# Mutations in a nanobody directed at a bacterial nucleotidyltransferase domain

The target is a bacterial nucleotidyltransferase domain-containing protein.

Target sequence: MIAVLYGSYAKGSAHKRSDIDLALYLNVKNEKEEMEIIDNILMSSDMDISILRLHDKDESPFVMQEALKGTHLIEPDTDTLYSITRKILHDCEDIRFRREIKVEQGR

Starting nanobody, numbered sequentially along the chain: QVQLQESGGGLVQAGGSLRLSCAASGGISSTYLVGWFRQAPGKEREFVAASRWGGDSAYYADSVRGRFTISRDNAKNTVYLEMNSLKPEDTAVYYCAAKDGYRTGSYRLENADFWGQGTQVTVSS

Here is the predicted structure of the unmutated complex.
Amino acid sequence: MIAVLYGSYAKGSAHKRSDIDLALYLNVKNEKEEMEIIDNILMSSDMDISILRLHDKDESPFVMQEALKGTHLIEPDTDTLYSITRKILHDCEDIRFRREIKVEQGR
Amino acid sequence: QVQLQESGGGLVQAGGSLRLSCAASGGISSTYLVGWFRQAPGKEREFVAASRWGGDSAYYADSVRGRFTISRDNAKNTVYLEMNSLKPEDTAVYYCAAKDGYRTGSYRLENADFWGQGTQVTVSS
């Protein structure tokens, strides 16, 4: 499991209407179970929380990369953290490469 | 872009049942919440029910819990609201709504991104 506080609360710039930005990697094998756990967290919290799933294939890997620079709320499993970080960096490089090709073709 | 179209509204006697449908087009990922609001004349819209597209969990307003059931058919990209033991106070325009993401209040479709046009449900005494 990985849990990282990022955004304004991690930078010390939060104000009273700021959301708590939380990046999560849950060690569950079933996406339905993951959804249920996250929704239960949201339902039980008195605070405004926004959750970023660190294996969400529809989310920008640049957002995930920035989130991982935040404050780890638990000691992460080293092998899991390394694997996730490497995949995110690879996805960032892949997008950057495609954008460079697009810019050259359009000018 | 997600588009939502409701159907199945109508007139029904108190104690009766009705099933609403919401056809979704334009693509929906498994993390989308899709569900229902209703608005009676002169009242604010109120949340009725929601479910995650890829999940099994369903969320209900207290006023309908035990009487209404939300379900979906992913092959038809359709969400259903089965309404049983209907009461005159269930009379309203019912709106399908959708929202993606994981944020406090999202399970109740707060600040929903997409809305249908609504379908009238009238429960006579």
């Amino acid at each position: 499991m990985i849990a990282v506080l990022y955004g304004s609360y991690a930078k010390g710039s939060a104000h009273k209407r700021s959301d708590i930005d939380l990046a999560l990697y849950l060690n569950v094998k079933n996406e339905k179970e993951e959804m249920e756990i996250i929704d239960n967290i949201l339902m039980s919290s008195d605070m405004d929380i926004s959750i970023l799933r660190l294996h969400d294939k529809d989310e920008s890997p640049f957002v995930m990369q920035e989130a991982l620079k935040g404050t780890h709320l638990i000691e992460p499993d080293t092998d899991t953290l390394y694997s996730i970080t490497r995949k995110i960096l690879h996805d960032c490089e892949d997008i950057r490469f495609r954008r460079e090709i697009k810019v050259e073709q359009g000018r | 872009q997600v588009q939502l179209q409701e159907s199945g509204g109508g007139l029904v006697q108190a104690g009766g049942s009705l099933r609403l449908s919401c056809a979704a087009s334009g693509g929906i990922s498994s993390t989308y919440l899709v569900g229902w609001f209703r608005q009676a004349p002169g009242k604010e819209r109120e949340f009725v029910a929601a479910s995650r597209w890829g999940g099994d969990s369903a969320y209900y307003a207290d006023s309908v819990r035990g009487r209404f059931t939300i379900s979906r058919d992913n092959a038809k990209n359709t969400v259903y609201l089965e309404m049983n033991s209907l009461k005159p106070e269930d009379t309203a325009v019912y709106y399908c709504a959708a929202k993606d993401g994981y944020r406090t209040g999202s399970y109740r479709l707060e600040n929903a991104d997409f809305w249908g046009q609504g379908t009238q449900v009238t429960v006579s005494s």

All structures and outcomes here are computed, so each verdict rests on a prediction and none on a measurement.

1. The variant combining S57W in CDR2 with R103E in CDR3 is predicted to perform worse than the starting design, which remains the current lead. The binder's Ser57 only grazes target Glu36, whereas its Arg103 forms a salt bridge with target Asp19 and packs against Ser50. Glutamate could repel Asp19, and tryptophan adds considerable bulk, but the variant has no reliable modelled placement and neither mutation can be singled out.

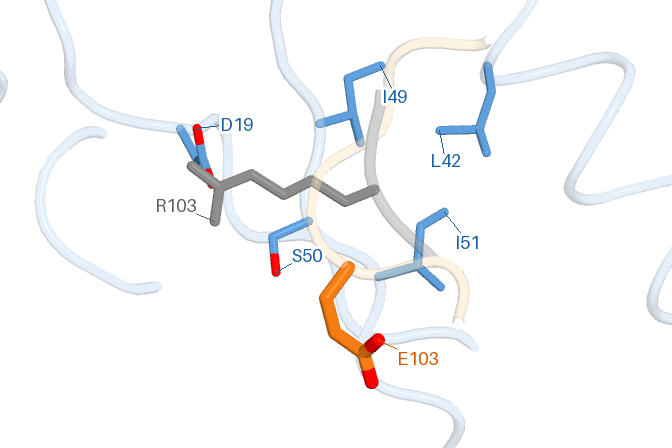
R103E near target Asp19 and Ser50, with the old side chain in gray, the new one in orange and target residues in blue. Dashes in these pictures mark polar contacts in a single prediction; only those that persist from model to model count as bonds in the text.

2. With G54N and S57G, both in CDR2, predicted binding deteriorates sharply, and the pair is discarded. The binder's Gly54 lies at the fringe of target Lys32 and Met35, so neither original residue makes much contact. Exchanging glycines changes the shapes a loop can adopt, which may matter here, but the new arrangement is too uncertain to show a cause.

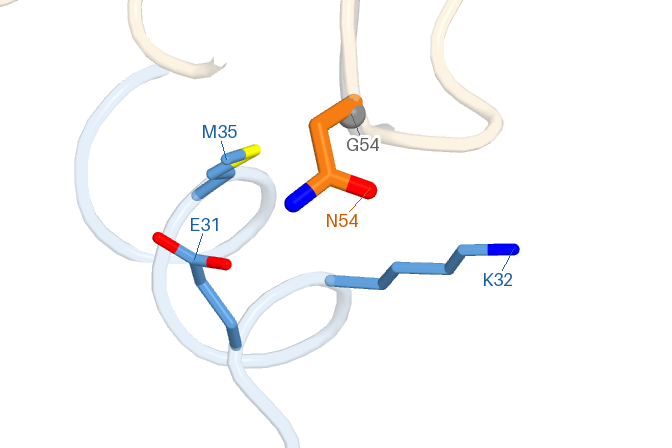
G54N, overlaid on the earlier pose, near target Glu31, Lys32 and Met35.

3. Versus the current lead, the variant with D56G in CDR2 and R103Y in CDR3 is expected to bind far worse and is not kept. The binder's Asp56 packs against target Lys32 and pairs with its charge, while Arg103 pairs with target Asp19. Neither replacement is charged, so lost electrostatic attraction is a plausible cause, although no dependable structure confirms it.

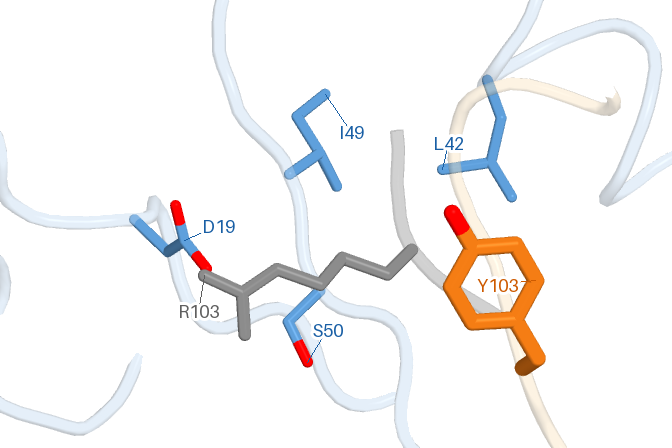
R103Y, overlaid on the earlier pose, near target Asp19 and Ser50.

4. If the binder takes on G54P and R103K, its complex is predicted to form less readily, and the lead stands. Lysine preserves the positive charge that faced target Asp19, though with shorter reach. Proline restricts the CDR2 backbone where glycine left it free. Either could be responsible, and the variant's position on the target is unresolved.

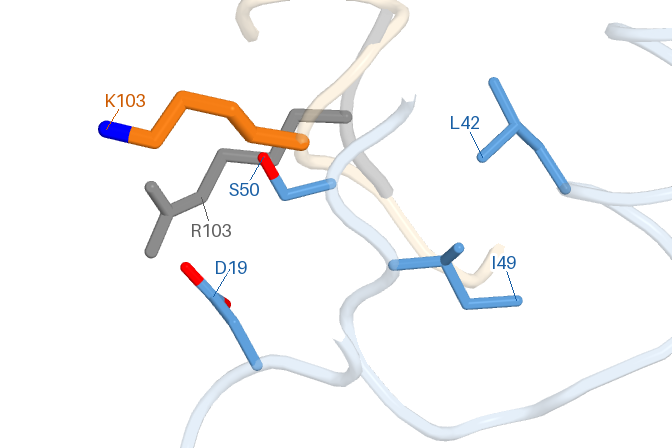
R103K near target Asp19, Ile49 and Ser50.

5. For Y102H with Y107D, both in CDR3, predicted binding moves steeply downward, and both are rejected. The binder's Tyr102 rests on target Met35, Ile38, Leu42 and Arg53, and its backbone hydrogen-bonds to that of Ile51. Its Tyr107 covers target Met43. No trustworthy pose emerges, but a smaller polar ring and a carboxylate are probably poor partners for this largely hydrophobic surface.

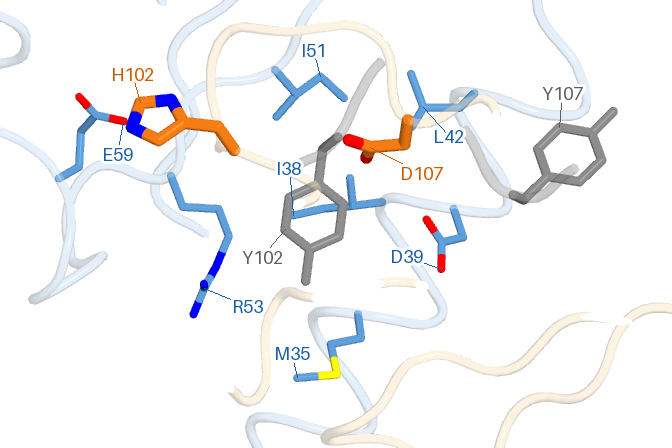
Y102H and Y107D, overlaid on the earlier pose, near target Met35, Ile38, Asp39 and Leu42.

6. The variant carrying S29K in CDR1 and Y102F in CDR3 is predicted to perform better and becomes the current lead. The binder's Ser29 hardly reached target Asp58, but the longer, positive Lys29 forms a salt bridge with it. Phe102 retains the packing on target Met35, Ile38 and Arg53 and the backbone bond to Ile51. It no longer touches Leu42, and the binder's Arg52 loses its packing on Met35. The new charge pair and a less polar ring may both help, but this variant cannot separate them.

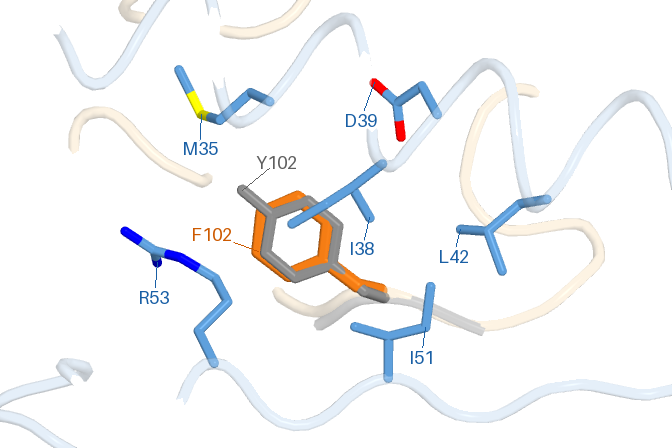
Y102F among target Met35, Ile38, Leu42, Ile51 and Arg53.

7. After T31Q in CDR1, modelled binding remains comparable, and threonine is retained. The binder's Thr31 packs on target Met35, whereas glutamine only brushes Met35, Arg53 and Asp58. Elsewhere, the binder's Tyr107 gains contact with target Leu42. Either these changes offset one another or the threonine contact contributes little.

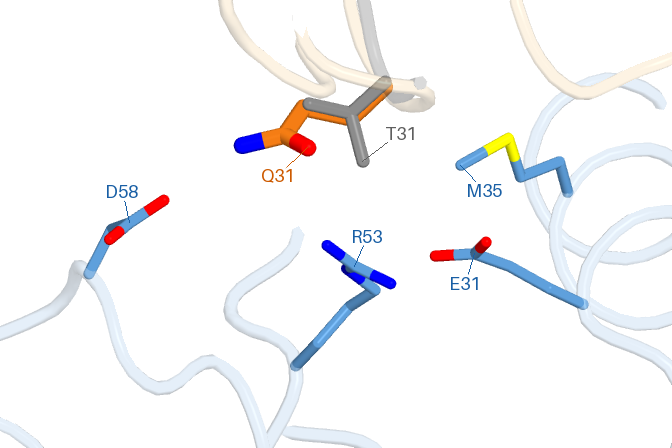
T31Q near target Met35, Arg53 and Asp58.

8. Relative to the current lead, G55A in CDR2 with R103S in CDR3 is expected to bind better, and both are carried forward. The binder's Gly55 scarcely touched target Lys32 and Met35, but alanine's methyl group packs against Met35 and Glu36 on the target helix. Around it, the binder's Arg52 regains Met35, Asp56 makes a backbone hydrogen bond to Glu36, and Ser57 hydrogen-bonds to Asp39. Ser103 still packs on target Ser50 but gives up the salt bridge to Asp19, which is therefore dispensable in this setting. A better-seated CDR2 could explain the gain, though neither mutation is isolated.

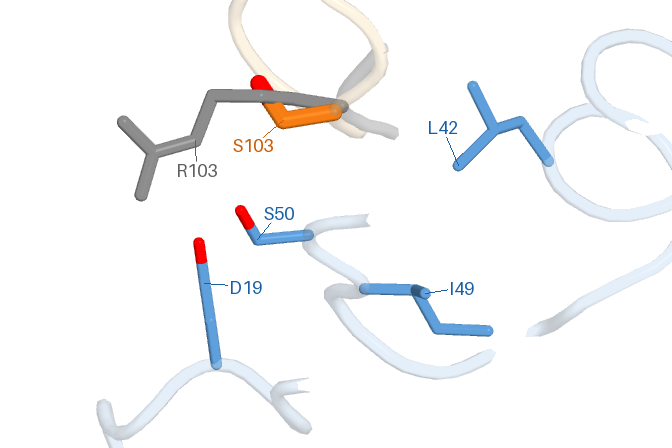
R103S near target Asp19, Ile49 and Ser50.

9. With S57N and S103T, the complex is predicted to form far less readily, so both serines stay. The binder's Asn57 bonds to target Asn40 and the Glu36 backbone in place of Asp39, and Ala55 leaves target Met35. Thr103 packs on target Ile51 and Arg53 and takes over the backbone bond to Ile51 from Phe102. The binder's Thr104 loses its backbone bond to target Ile49. CDR3 appears to have slipped along the target strand, and new contacts, including Phe102 with target Glu34 and Thr104 with target Ser50, evidently do not compensate.

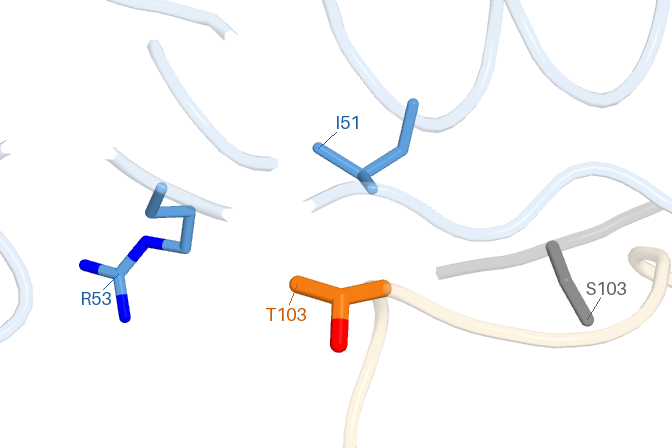
S103T beside target Ile51 and Arg53, with the earlier binder overlaid on the new pose.

10. For T31N in CDR1 with R52E in CDR2, the computed direction of binding is sharply downward, and neither is adopted. Both original residues pack on target Met35, and the binder's Arg52 also forms a salt bridge with Asp39. The variant cannot be placed with confidence. Since position 31 tolerated glutamine, the likelier cause is an acid facing Asp39, though this remains an inference.

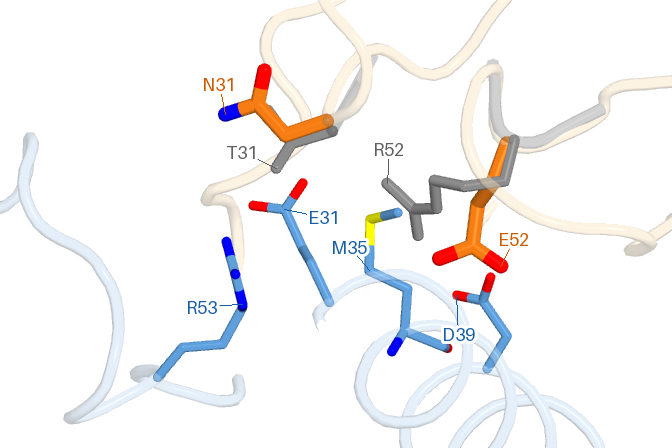
R52E and T31N, overlaid on the earlier pose, near target Met35 and Asp39.

11. The A55W variant is predicted to perform far worse than the current lead, which keeps alanine. Tryptophan extends the contact from target Met35 and Glu36 to Lys32 and Asp39, and the binder's Arg52 gains packing on Asp39. However, the binder's Asp56 loses its backbone bond to Glu36, along with an unfavorable closeness to that acid, and Ser57 stops packing on Asp39. The bulky ring probably displaces its neighbors from the helix, so broader contact need not mean a better fit.

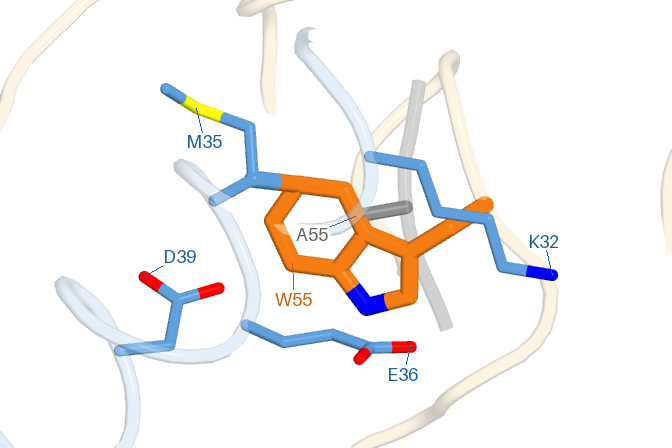
A55W against target Lys32, Met35, Glu36 and Asp39.

12. When A55G and F102Y restore the starting residues at these positions, predicted binding deteriorates, and the lead is unchanged. The binder's Gly55 again makes only glancing contact with target Lys32 and Met35. Its Asp56 loses the backbone bond to Glu36, while Arg52 gains packing on Asp39. Tyr102 has the same partners as phenylalanine. The visible losses lie in CDR2, but the tyrosine could also contribute.

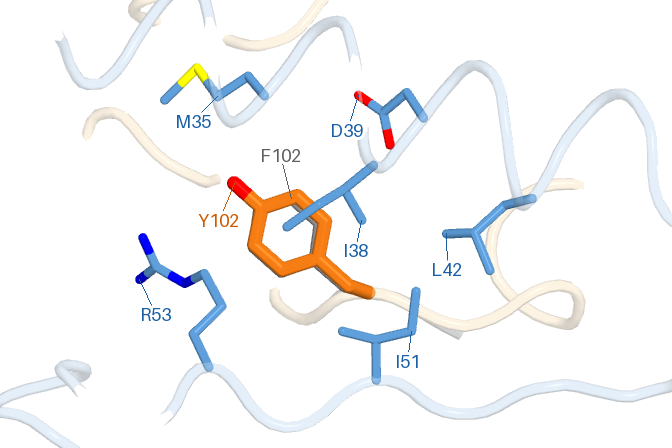
F102Y among target Met35, Ile38, Ile51 and Arg53.

13. Versus the current lead, S30V in CDR1 is expected to bind about equally well and is not taken up. The binder's Ser30 hydrogen-bonds to target Glu31, whereas valine, lacking a hydroxyl, packs on Met35. A polar contact seems to be traded for a hydrophobic one of similar value.

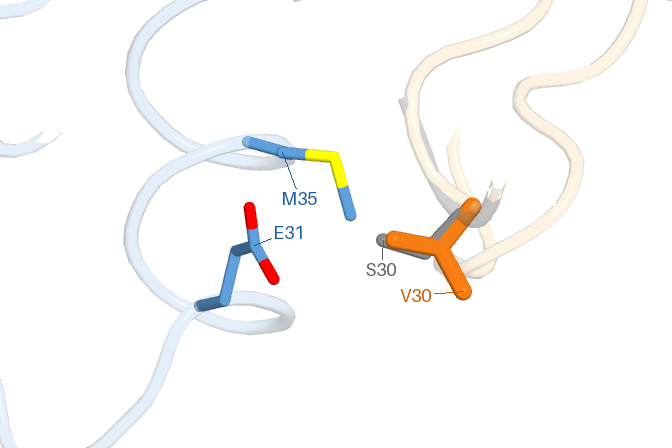
S30V near target Glu31 and Met35.

14. If the binder acquires S30T in CDR1 and Y59F in CDR2, the complex is predicted to form about as readily, and the lead stays. The binder's Thr30 preserves the hydrogen bond to target Glu31. Phe59 loses the tyrosine's hydrogen bond to target Asp39 but still packs on Asp39 and Met43, suggesting that the ring matters more than its hydroxyl.

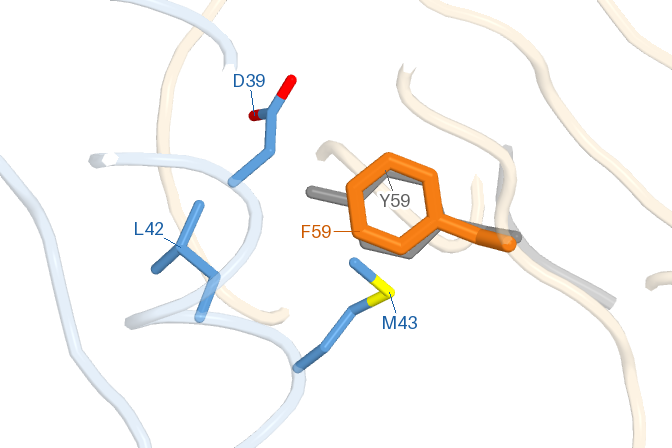
Y59F near target Asp39, Leu42 and Met43.

15. With F102Y alone, predicted binding moves downward, so phenylalanine remains. Both rings pack on target Met35, Ile38 and Arg53, with the same backbone bond to Ile51, and the only contact lost is between the binder's Thr31 and Met35. The contacts thus explain little, but a hydroxyl may be costly to accommodate in these mostly nonpolar surroundings. This result supports a role for Y102F in variant 6 and means the decline in variant 12 cannot be assigned to A55G.

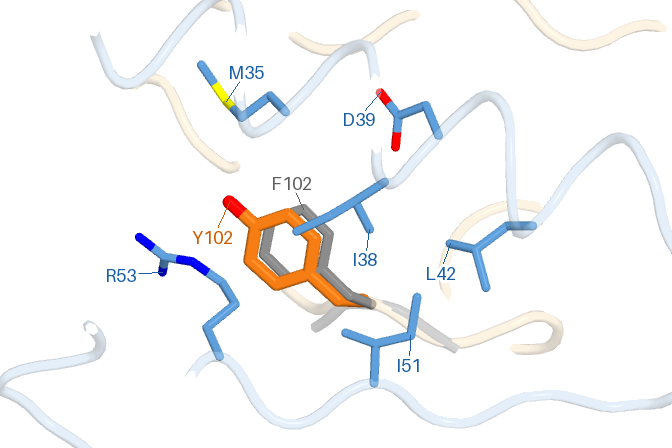
F102Y near target Met35, Ile38, Leu42 and Arg53.

16. The variant with S30T alone is predicted to perform on par with the current lead, which retains serine. Either hydroxyl bonds to target Glu31, and the extra methyl group adds no contact. This neutral result suggests that Y59F was also roughly neutral in variant 14.

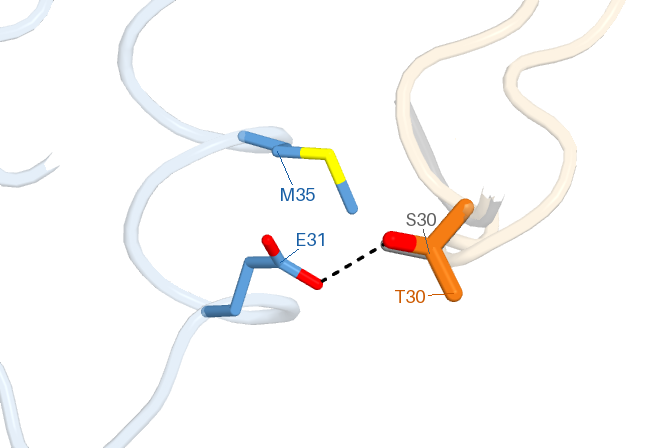
S30T near target Glu31 and Met35.

17. After S57M and S103A, modelled binding deteriorates severely, and both are discarded. The binder's Ser57 packs on and hydrogen-bonds to target Asp39, and its Ser103 lies against target Ser50. Methionine is longer and cannot replace that bond, while alanine removes the hydroxyl beside the strand. Without a credible pose, the loss cannot be divided between them.

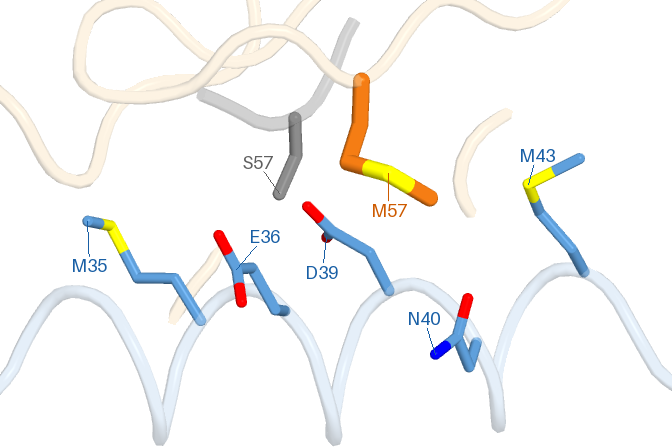
S57M near target Glu36, Asp39 and Asn40.

18. Compared with the current lead, Y107L in CDR3 is expected to bind better and is kept. In the lead, the binder's Tyr107 packs on target Leu42, whereas leucine engages both Leu42 and Met43. A compact, branched hydrocarbon probably fits these adjacent hydrophobic helix residues more closely than a flat ring with a polar tip.

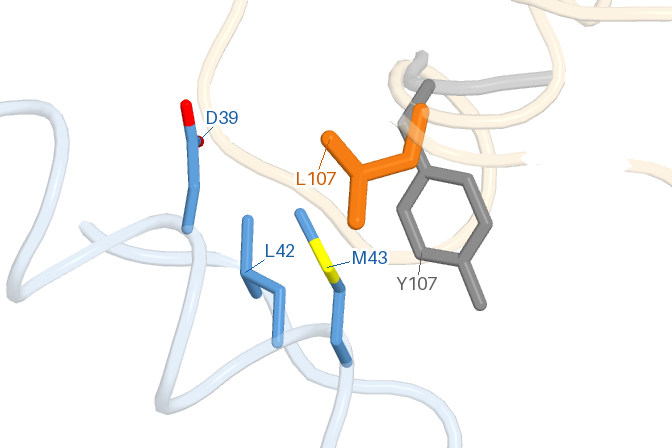
Y107L near target Asp39, Leu42 and Met43.

The best design overall is variant 18, which carries S29K, G55A, Y102F, R103S and Y107L. It is predicted to bind far better than the starting nanobody, with moderate confidence in the modelled interface.

Final sequence: QVQLQESGGGLVQAGGSLRLSCAASGGIKSTYLVGWFRQAPGKEREFVAASRWGADSAYYADSVRGRFTISRDNAKNTVYLEMNSLKPEDTAVYYCAAKDGFSTGSLRLENADFWGQGTQVTVSS

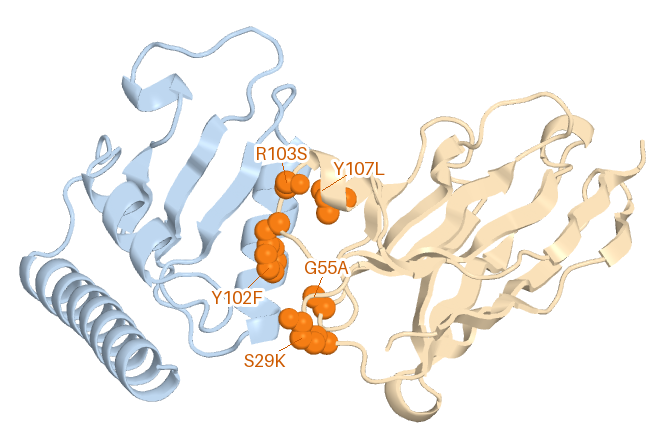
The final complex, with the target in pale blue, the binder in pale orange and the side chains that differ from the start as orange spheres.

The predictions favor a binder that covers the hydrophobic face of the target helix and pairs with the nearby strand. The clearest preferences are for nonpolar side chains: phenylalanine at binder position 102, against target Met35 and Ile38, and leucine at 107, against Leu42 and Met43. A ring at binder position 59 also covers Met43, with or without a hydroxyl. The backbones of binder residues 102 and 104 bond to target Ile51 and Ile49, with a small serine between them.

Around this core, the favored design matches charges, pairing binder Lys29, Arg52, Asp56 and Arg108 with target Asp58, Asp39, Lys32 and Asp48, respectively, although none of these pairs is tested alone. Where CDR2 meets the helix, it has small residues, with Ala55 against target Met35 and Glu36 and Ser57 bonded to Asp39. Binder positions 30 and 31 tolerate the substitutions tried singly.

The predictions argue directly against tryptophan at binder position 55 and tyrosine at 102. On the weaker evidence of paired mutations, they also discourage replacing Gly54 or Ser57, placing an acid at 52 or 107, and shifting CDR3 along the target strand.